User: The target is a DUF1149 family protein from Lactobacillus.

Target sequence: MDFERQTPVTVQAFHYDLVDEDTEPKSDVRTGIQKLDVSQDDEHSEENGSYYDVAVFYDVVPAPSEFRVSGTIHQVVQLKDYHGDGSDISSADWQLLSRPLVEYIETLTYEVTQVTFDQPVNLNFKANF

Starting minibinder: GKRVFFVLAGSDDPEIKRAIRIVEEEIREEKEDFIAIINFPEPDEEEVRRVKEAVEELKKREDVKPEYRYEGENLVVKLTVRLPPGHQ

Predicted structure:
Amino acid sequence: MDFERQTPVTVQAFHYDLVDEDTEPKSDVRTGIQKLDVSQDDEHSEENGSYYDVAVFYDVVPAPSEFRVSGTIHQVVQLKDYHGDGSDISSADWQLLSRPLVEYIETLTYEVTQVTFDQPVNLNFKANF
Amino acid sequence: GKRVFFVLAGSDDPEIKRAIRIVEEEIREEKEDFIAIINFPEPDEEEVRRVKEAVEELKKREDVKPEYRYEGENLVVKLTVRLPPGHQ
């Protein structure tokens, strides 16, 4: 399906904490989409497709346990010629929609760990969505 | 509209159980109805059987309506989740 990104990727929350080595590793990443109401916005006509909030919620402690990153990142998109609830979006299209959000989480983690550790950490999440 | 979550299931046996656990956690955390879409890429016969068995068990619940479809060679499960009316 064709789509247009309407906003930059927006980091609503990014938390970084050092954790001790006894902390249980985890990779809790949830991705989703939600149809938006744009009824009073002249600049967002739904004639060519409805508008959606694409979001990633994450809470990750990669092994070996040294740090935790968690938060929320999202972006508004228009899905061309589509007005559904989002539940029938193909897995291939979903991966394309969510990819830049996942890449930003990886970038933020890389940059903050570069300050703290001898080598930055790349979470490499994009291969798993 | 309702939030739709997308879950990519892995190729091993625990992935249907992991996907159900994610939905149950979302039921506890969400304040509104939601949809979960679980994609099982290119499942073998055993995985198909286990997914269909899990769907039949989920049909017994009143808070979840399961459906499945094929998307090419991928098996896709759609769970429509309704929060209890008394919760509001």

Advisor: Every structure and binding outcome here is computed, and none is measured.

User: Would swapping the starting binder for the p.Phe6Leu, p.Arg18Asn and p.Arg69Leu variant improve our hit?

Advisor: No, a predicted setback. On the binder's first strand, Leu6 still touches target Trp94 but loses phenylalanine's packing against target Ile33 and Ile89. Binder Leu69 loses a hydrogen bond to target Ser87, while position 18 has no steady contact either way. Either loss could matter, and the start remains the template.

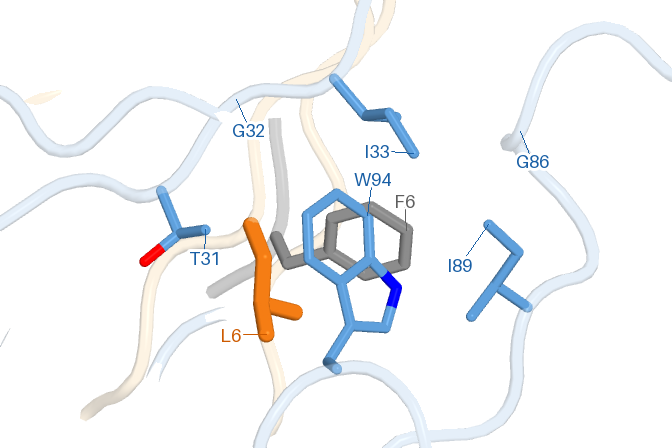
p.Phe6Leu, old side chain gray and new orange, with target Ile33, Ile89 and Trp94 in blue. In every panel, a dashed line is a polar contact in that particular model; a bond that most other predictions lack is treated as absent in the text.

User: Do p.Val4Lys and p.Glu26Pro leave the target bound more firmly?

Advisor: No, far less firmly in the prediction. Binder Val4 lay against target Gly86 and Ser87, and binder Glu26 formed a salt bridge with target Arg30. The variant cannot be placed reliably; a crowded charge or a helix-breaking proline could be responsible.

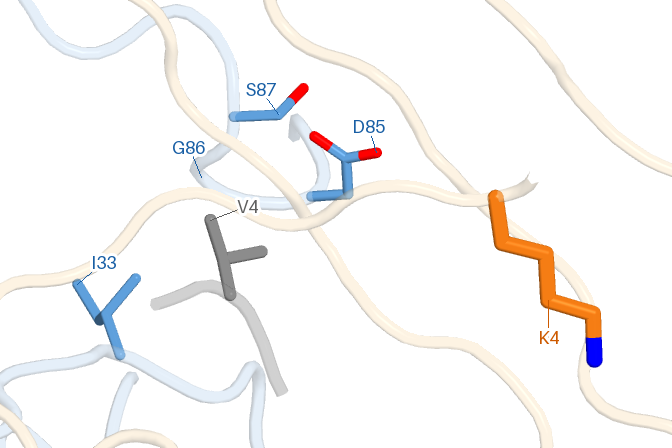
p.Val4Lys laid onto the earlier pose, near target Gly86 and Ser87.

User: After p.Lys2Arg and p.Phe6Met, does the binder attach better?

Advisor: No, it is predicted to attach far less well. Binder Arg2 gains a salt bridge to target Asp85, but binder Met6 loses target Ile33 and Ile89. A flexible chain may fill this spot less well than a ring, though neither substitution is tested alone.

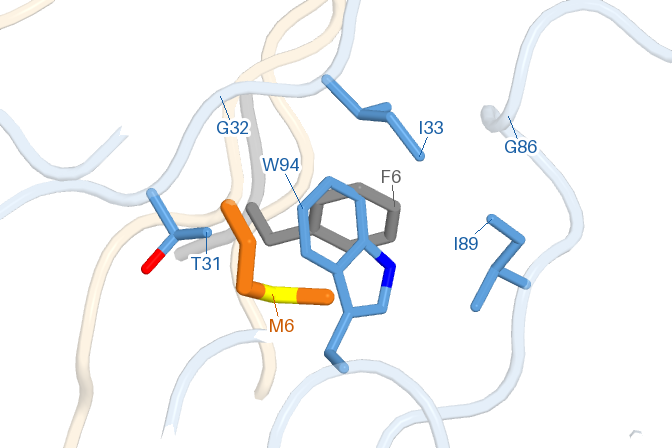
p.Phe6Met with target Ile33, Ile89 and Trp94.

User: Does binding get worse or better with p.Phe6His and p.Ile35Val?

Advisor: Worse, the predictions suggest. Binder His6 hydrogen-bonds to the backbone of target Gly86, but this smaller, polar ring gives up target Ile33 and Ile89. On the binder's second strand, the shorter Val35 only grazes target Ser87.

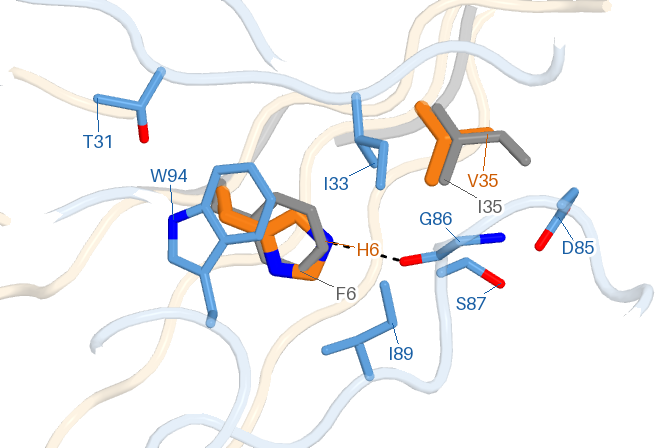
p.Phe6His and p.Ile35Val with target Gly86, Ser87 and Trp94.

User: Is the effect of p.Val4Asn on affinity positive, negative, or null?

Advisor: Strongly negative, as modelled. Binder Val4 paired backbone to backbone with target Ile33, and asparagine alone leaves no dependable pose. This site probably needs a nonpolar side chain that favors a strand.

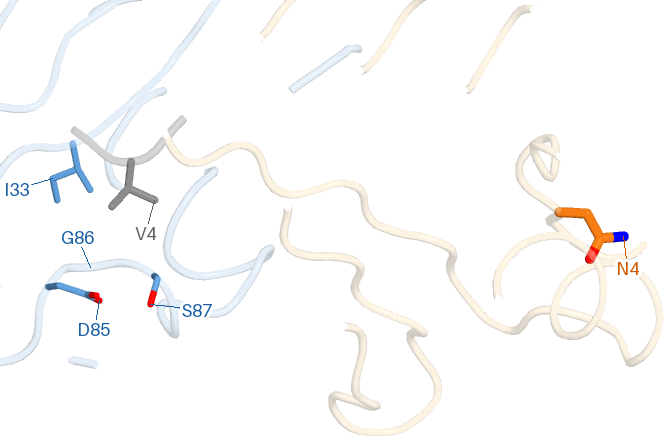
p.Val4Asn laid onto the earlier pose, near target Ile33, Gly86 and Ser87.

User: Do p.Gly1Ser, p.Ser11Ala and p.Glu25Thr make a better or a worse binder?

Advisor: A better binder, by prediction, and the new template. Thr25, in the binder's first helix, removes a negative charge near target Asp28, plausibly easing repulsion. The pose shifts: binder Val4 gains target Asp85 and Trp94, while binder residue 1 loses its bonds to target Gln34 and Lys35. Binder position 11 has no steady contact. No single substitution can take the credit.

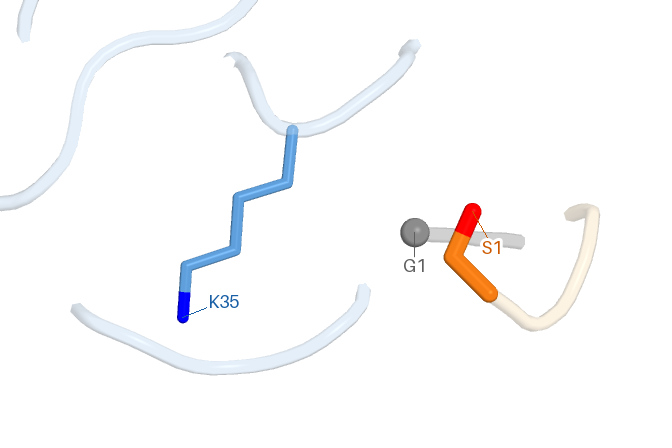
p.Gly1Ser with target Lys35.

User: Would swapping this template for the p.Val4Ile and p.Phe5Asp variant improve our hit?

Advisor: No, a large predicted setback, with no trustworthy pose. Binder Phe5 rested against target Arg30, and aspartate, despite its complementary charge, lacks that broad surface. Binder Ile4 might also crowd the target loop around Gly86.

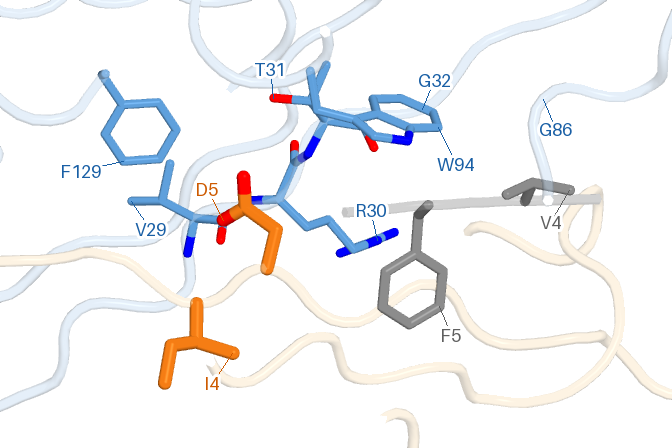
p.Val4Ile and p.Phe5Asp laid onto the earlier pose, near target Arg30, Gly86 and Trp94.

User: Does p.Glu26Phe leave the target bound more firmly?

Advisor: No, less firmly, as computed. Binder Phe26 leans on target Arg30 but cannot form glutamate's salt bridge, suggesting that the arginine prefers a polar partner here.

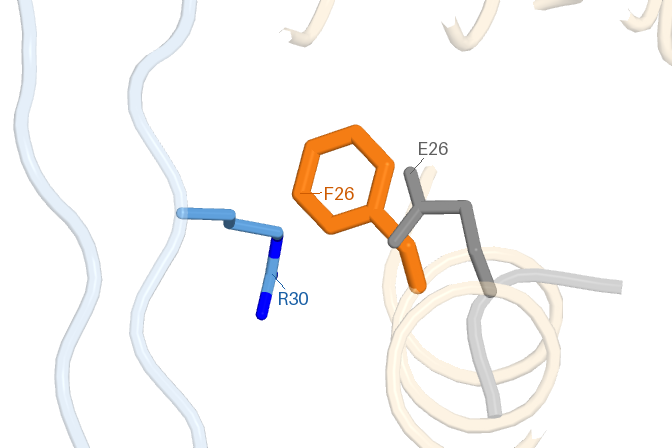
p.Glu26Phe with target Arg30.

User: After p.Phe5Gln and p.Ile35Asn, does the binder attach better?

Advisor: No, it is expected to attach far less well. Binder Phe5 and Ile35 covered target Arg30 and Ser87, respectively. Replacing both with polar amides may remove too much packing, and no reliable placement emerges.

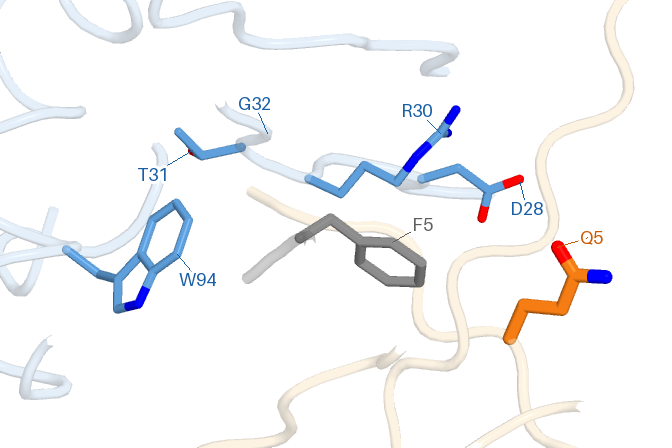
p.Phe5Gln laid onto the earlier pose, near target Arg30 and Gly32.

User: Does binding get worse or better with p.Leu8Val, p.Pro41Lys and p.Lys78Thr?

Advisor: Far worse, the predictions say. The pose changes, and the shorter binder Val8 keeps target Phe129 but loses target Gln95 and Asn128. Binder Thr78 no longer reaches target Ser87. Binder position 41 has no steady contact, though losing proline could affect the fold.

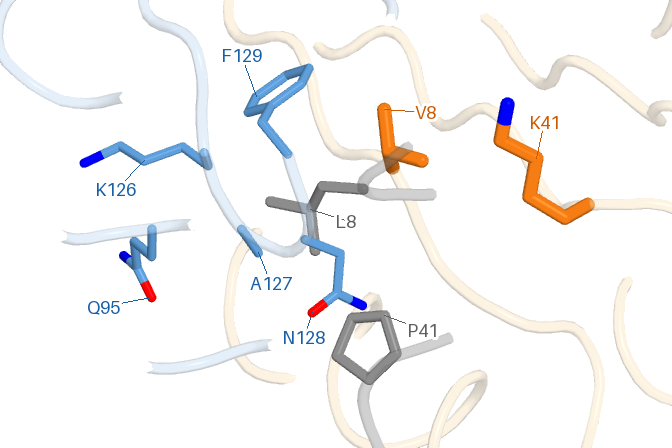
p.Leu8Val and p.Pro41Lys with target Gln95, Asn128 and Phe129.

User: Is the effect of p.Phe6Asp, p.Leu8Met and p.Glu71Trp on affinity positive, negative, or null?

Advisor: Strongly negative by prediction, without a credible pose. Binder Asp6 puts a charge where a ring met target Trp94, and binder Trp71 replaces a hydrogen-bond partner of target Ser91. Either could hurt, as could the more flexible binder Met8.

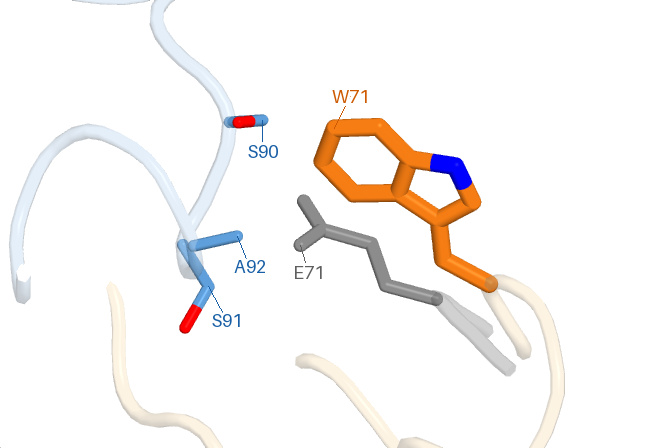
p.Glu71Trp laid onto the earlier pose, near target Ser90, Ser91 and Ala92.

User: Does p.Val7Tyr make a better or a worse binder?

Advisor: Neither; predicted binding stays comparable, so the template stands. Binder Val7 only brushed target Val29 and Arg30, and tyrosine finds no lasting contact in the shifted pose. Its bulk seems to go unused.

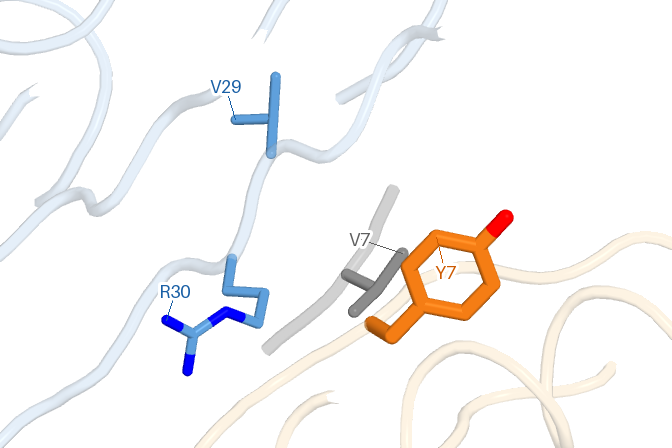
p.Val7Tyr with target Val29 and Arg30.

User: Would swapping the template for the p.Glu62His variant improve our hit?

Advisor: Yes, a predicted improvement, and it becomes the template. This binder loop position has no steady target contact before or after. Binder Ser1 and Arg3 gain hydrogen bonds to target Gln34, but the contacts do not explain how histidine helps.

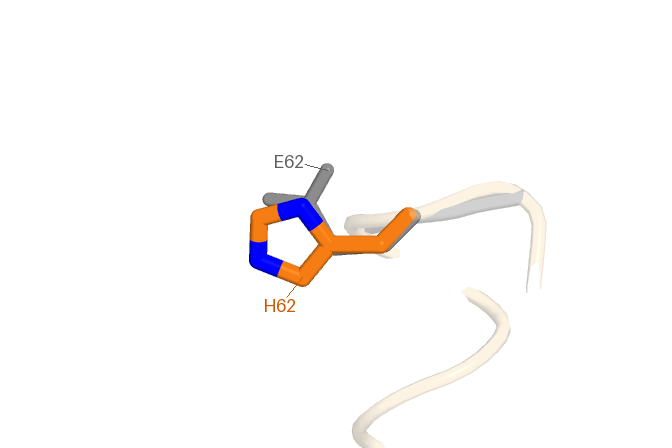
p.Glu62His, with the old binder laid onto the new pose and no target residue close enough to draw.

User: Do p.Phe6Tyr and p.Glu26Thr leave the target bound more firmly?

Advisor: Yes, more firmly as modelled, and both enter the template. Binder Tyr6 keeps the ring against target Trp94 and adds a hydrogen bond to target Ser91. Binder Thr26 trades the salt bridge with target Arg30 for a hydrogen bond. Both look chemically suitable, but this step cannot separate them.

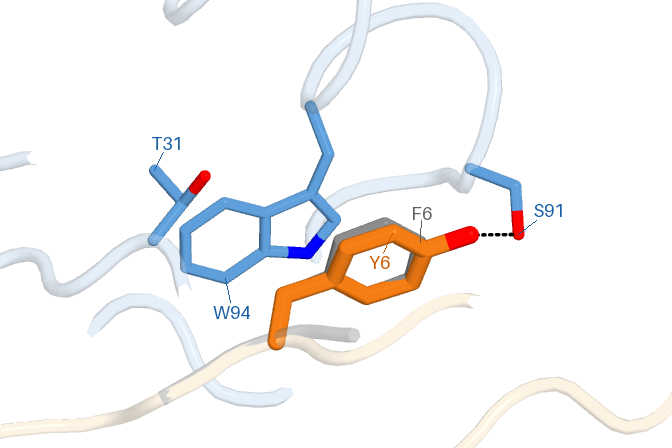
p.Phe6Tyr with target Thr31, Ser91 and Trp94.

User: After p.Tyr6Trp, p.Val7Tyr and p.Ile37Leu, does the binder attach better?

Advisor: No, about as before in the prediction, so the template stays. Binder Trp6 keeps the bond to target Ser91 and also reaches target Gln95 and Phe129. Binder Leu37 meets target Ser87 and Trp94, while binder position 7 still touches target Arg30. The added contacts bring no evident gain.

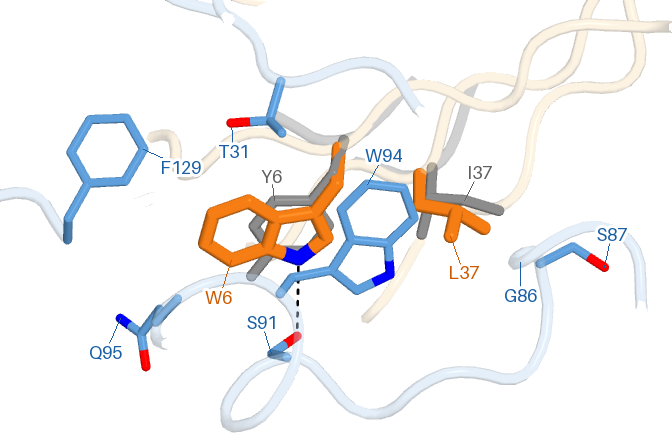
p.Tyr6Trp and p.Ile37Leu with target Ser87, Ser91, Trp94 and Phe129.

User: Does binding get worse or better with p.Ser1Gln and p.Phe5Leu?

Advisor: Far worse, as computed. Binder Gln1 retains serine's contacts. Binder Leu5 keeps target Arg30 and Phe57 but loses target Gly32, and binder Thr26 stops packing against that arginine. A flat ring may cover the glycine better, though these modest changes hardly explain so large a drop.

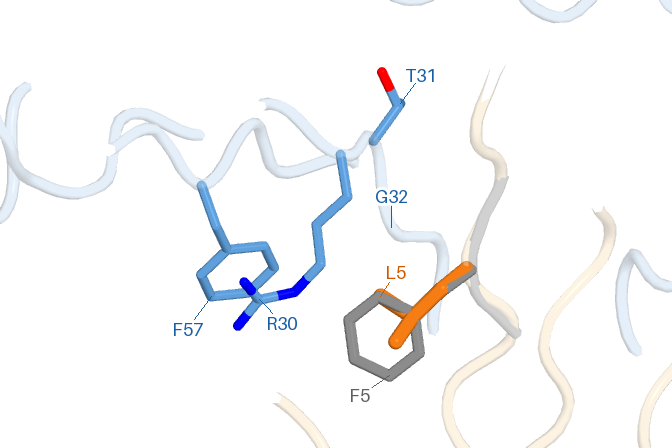
p.Phe5Leu with target Arg30, Gly32 and Phe57.

User: Is the effect of p.Val7Asp on affinity positive, negative, or null?

Advisor: Negative, by prediction. Binder Asp7 loses valine's contact with target Arg30 and forms no salt bridge in return. Binder Phe5 and Leu8 also lose target Gly32 and Phe129, respectively, perhaps because aspartate unsettles the strand.

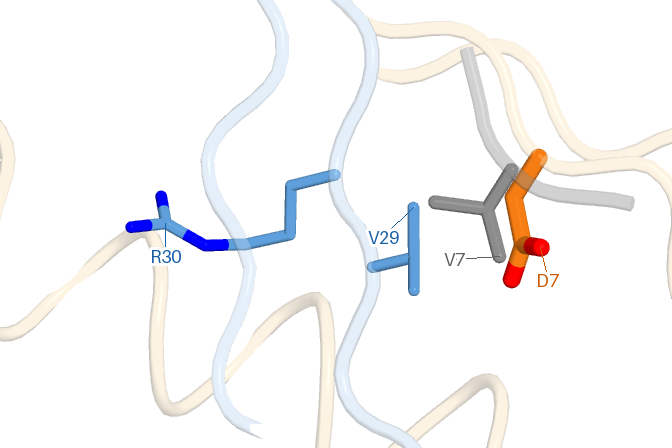
p.Val7Asp with target Val29 and Arg30.

User: Which design comes out best overall?

Advisor: The template carrying p.Gly1Ser, p.Phe6Tyr, p.Ser11Ala, p.Glu25Thr, p.Glu26Thr and p.Glu62His. It is predicted to bind far better than the start, with a confidently modelled interface.

Its sequence: SKRVFYVLAGADDPEIKRAIRIVETTIREEKEDFIAIINFPEPDEEEVRRVKEAVEELKKRHDVKPEYRYEGENLVVKLTVRLPPGHQ

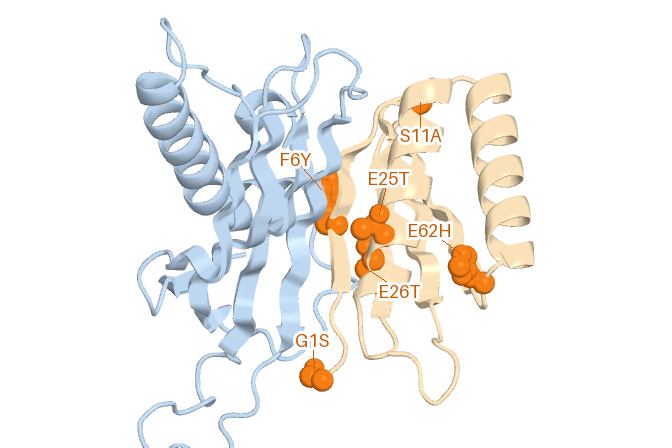
The whole final complex, target pale blue and binder pale orange, with side chains that differ from the start as orange spheres.

User: What does this target want from a binder?

Advisor: The predictions favor a binder strand whose backbone pairs with target Thr31 and Ile33. Along it, they favor compact Val4 against target Gly86 and Ser87, Phe5 across target Arg30, Gly32 and Phe57, and Leu8 reaching target Phe129. Binder position 6 seems to suit a large aromatic ring against target Trp94, ideally one that also hydrogen-bonds to target Ser91. In the binder's helix, they favor an uncharged residue 25 near target Asp28 and a hydrogen-bonding residue 26 for target Arg30. Most of these preferences are inferred from combined substitutions.

The clearest things to avoid in the binder, each tested alone, are asparagine at 4, aspartate at 7 and phenylalanine at 26. Every variant lacking a large aromatic ring at 5 or 6 is also predicted to bind less well.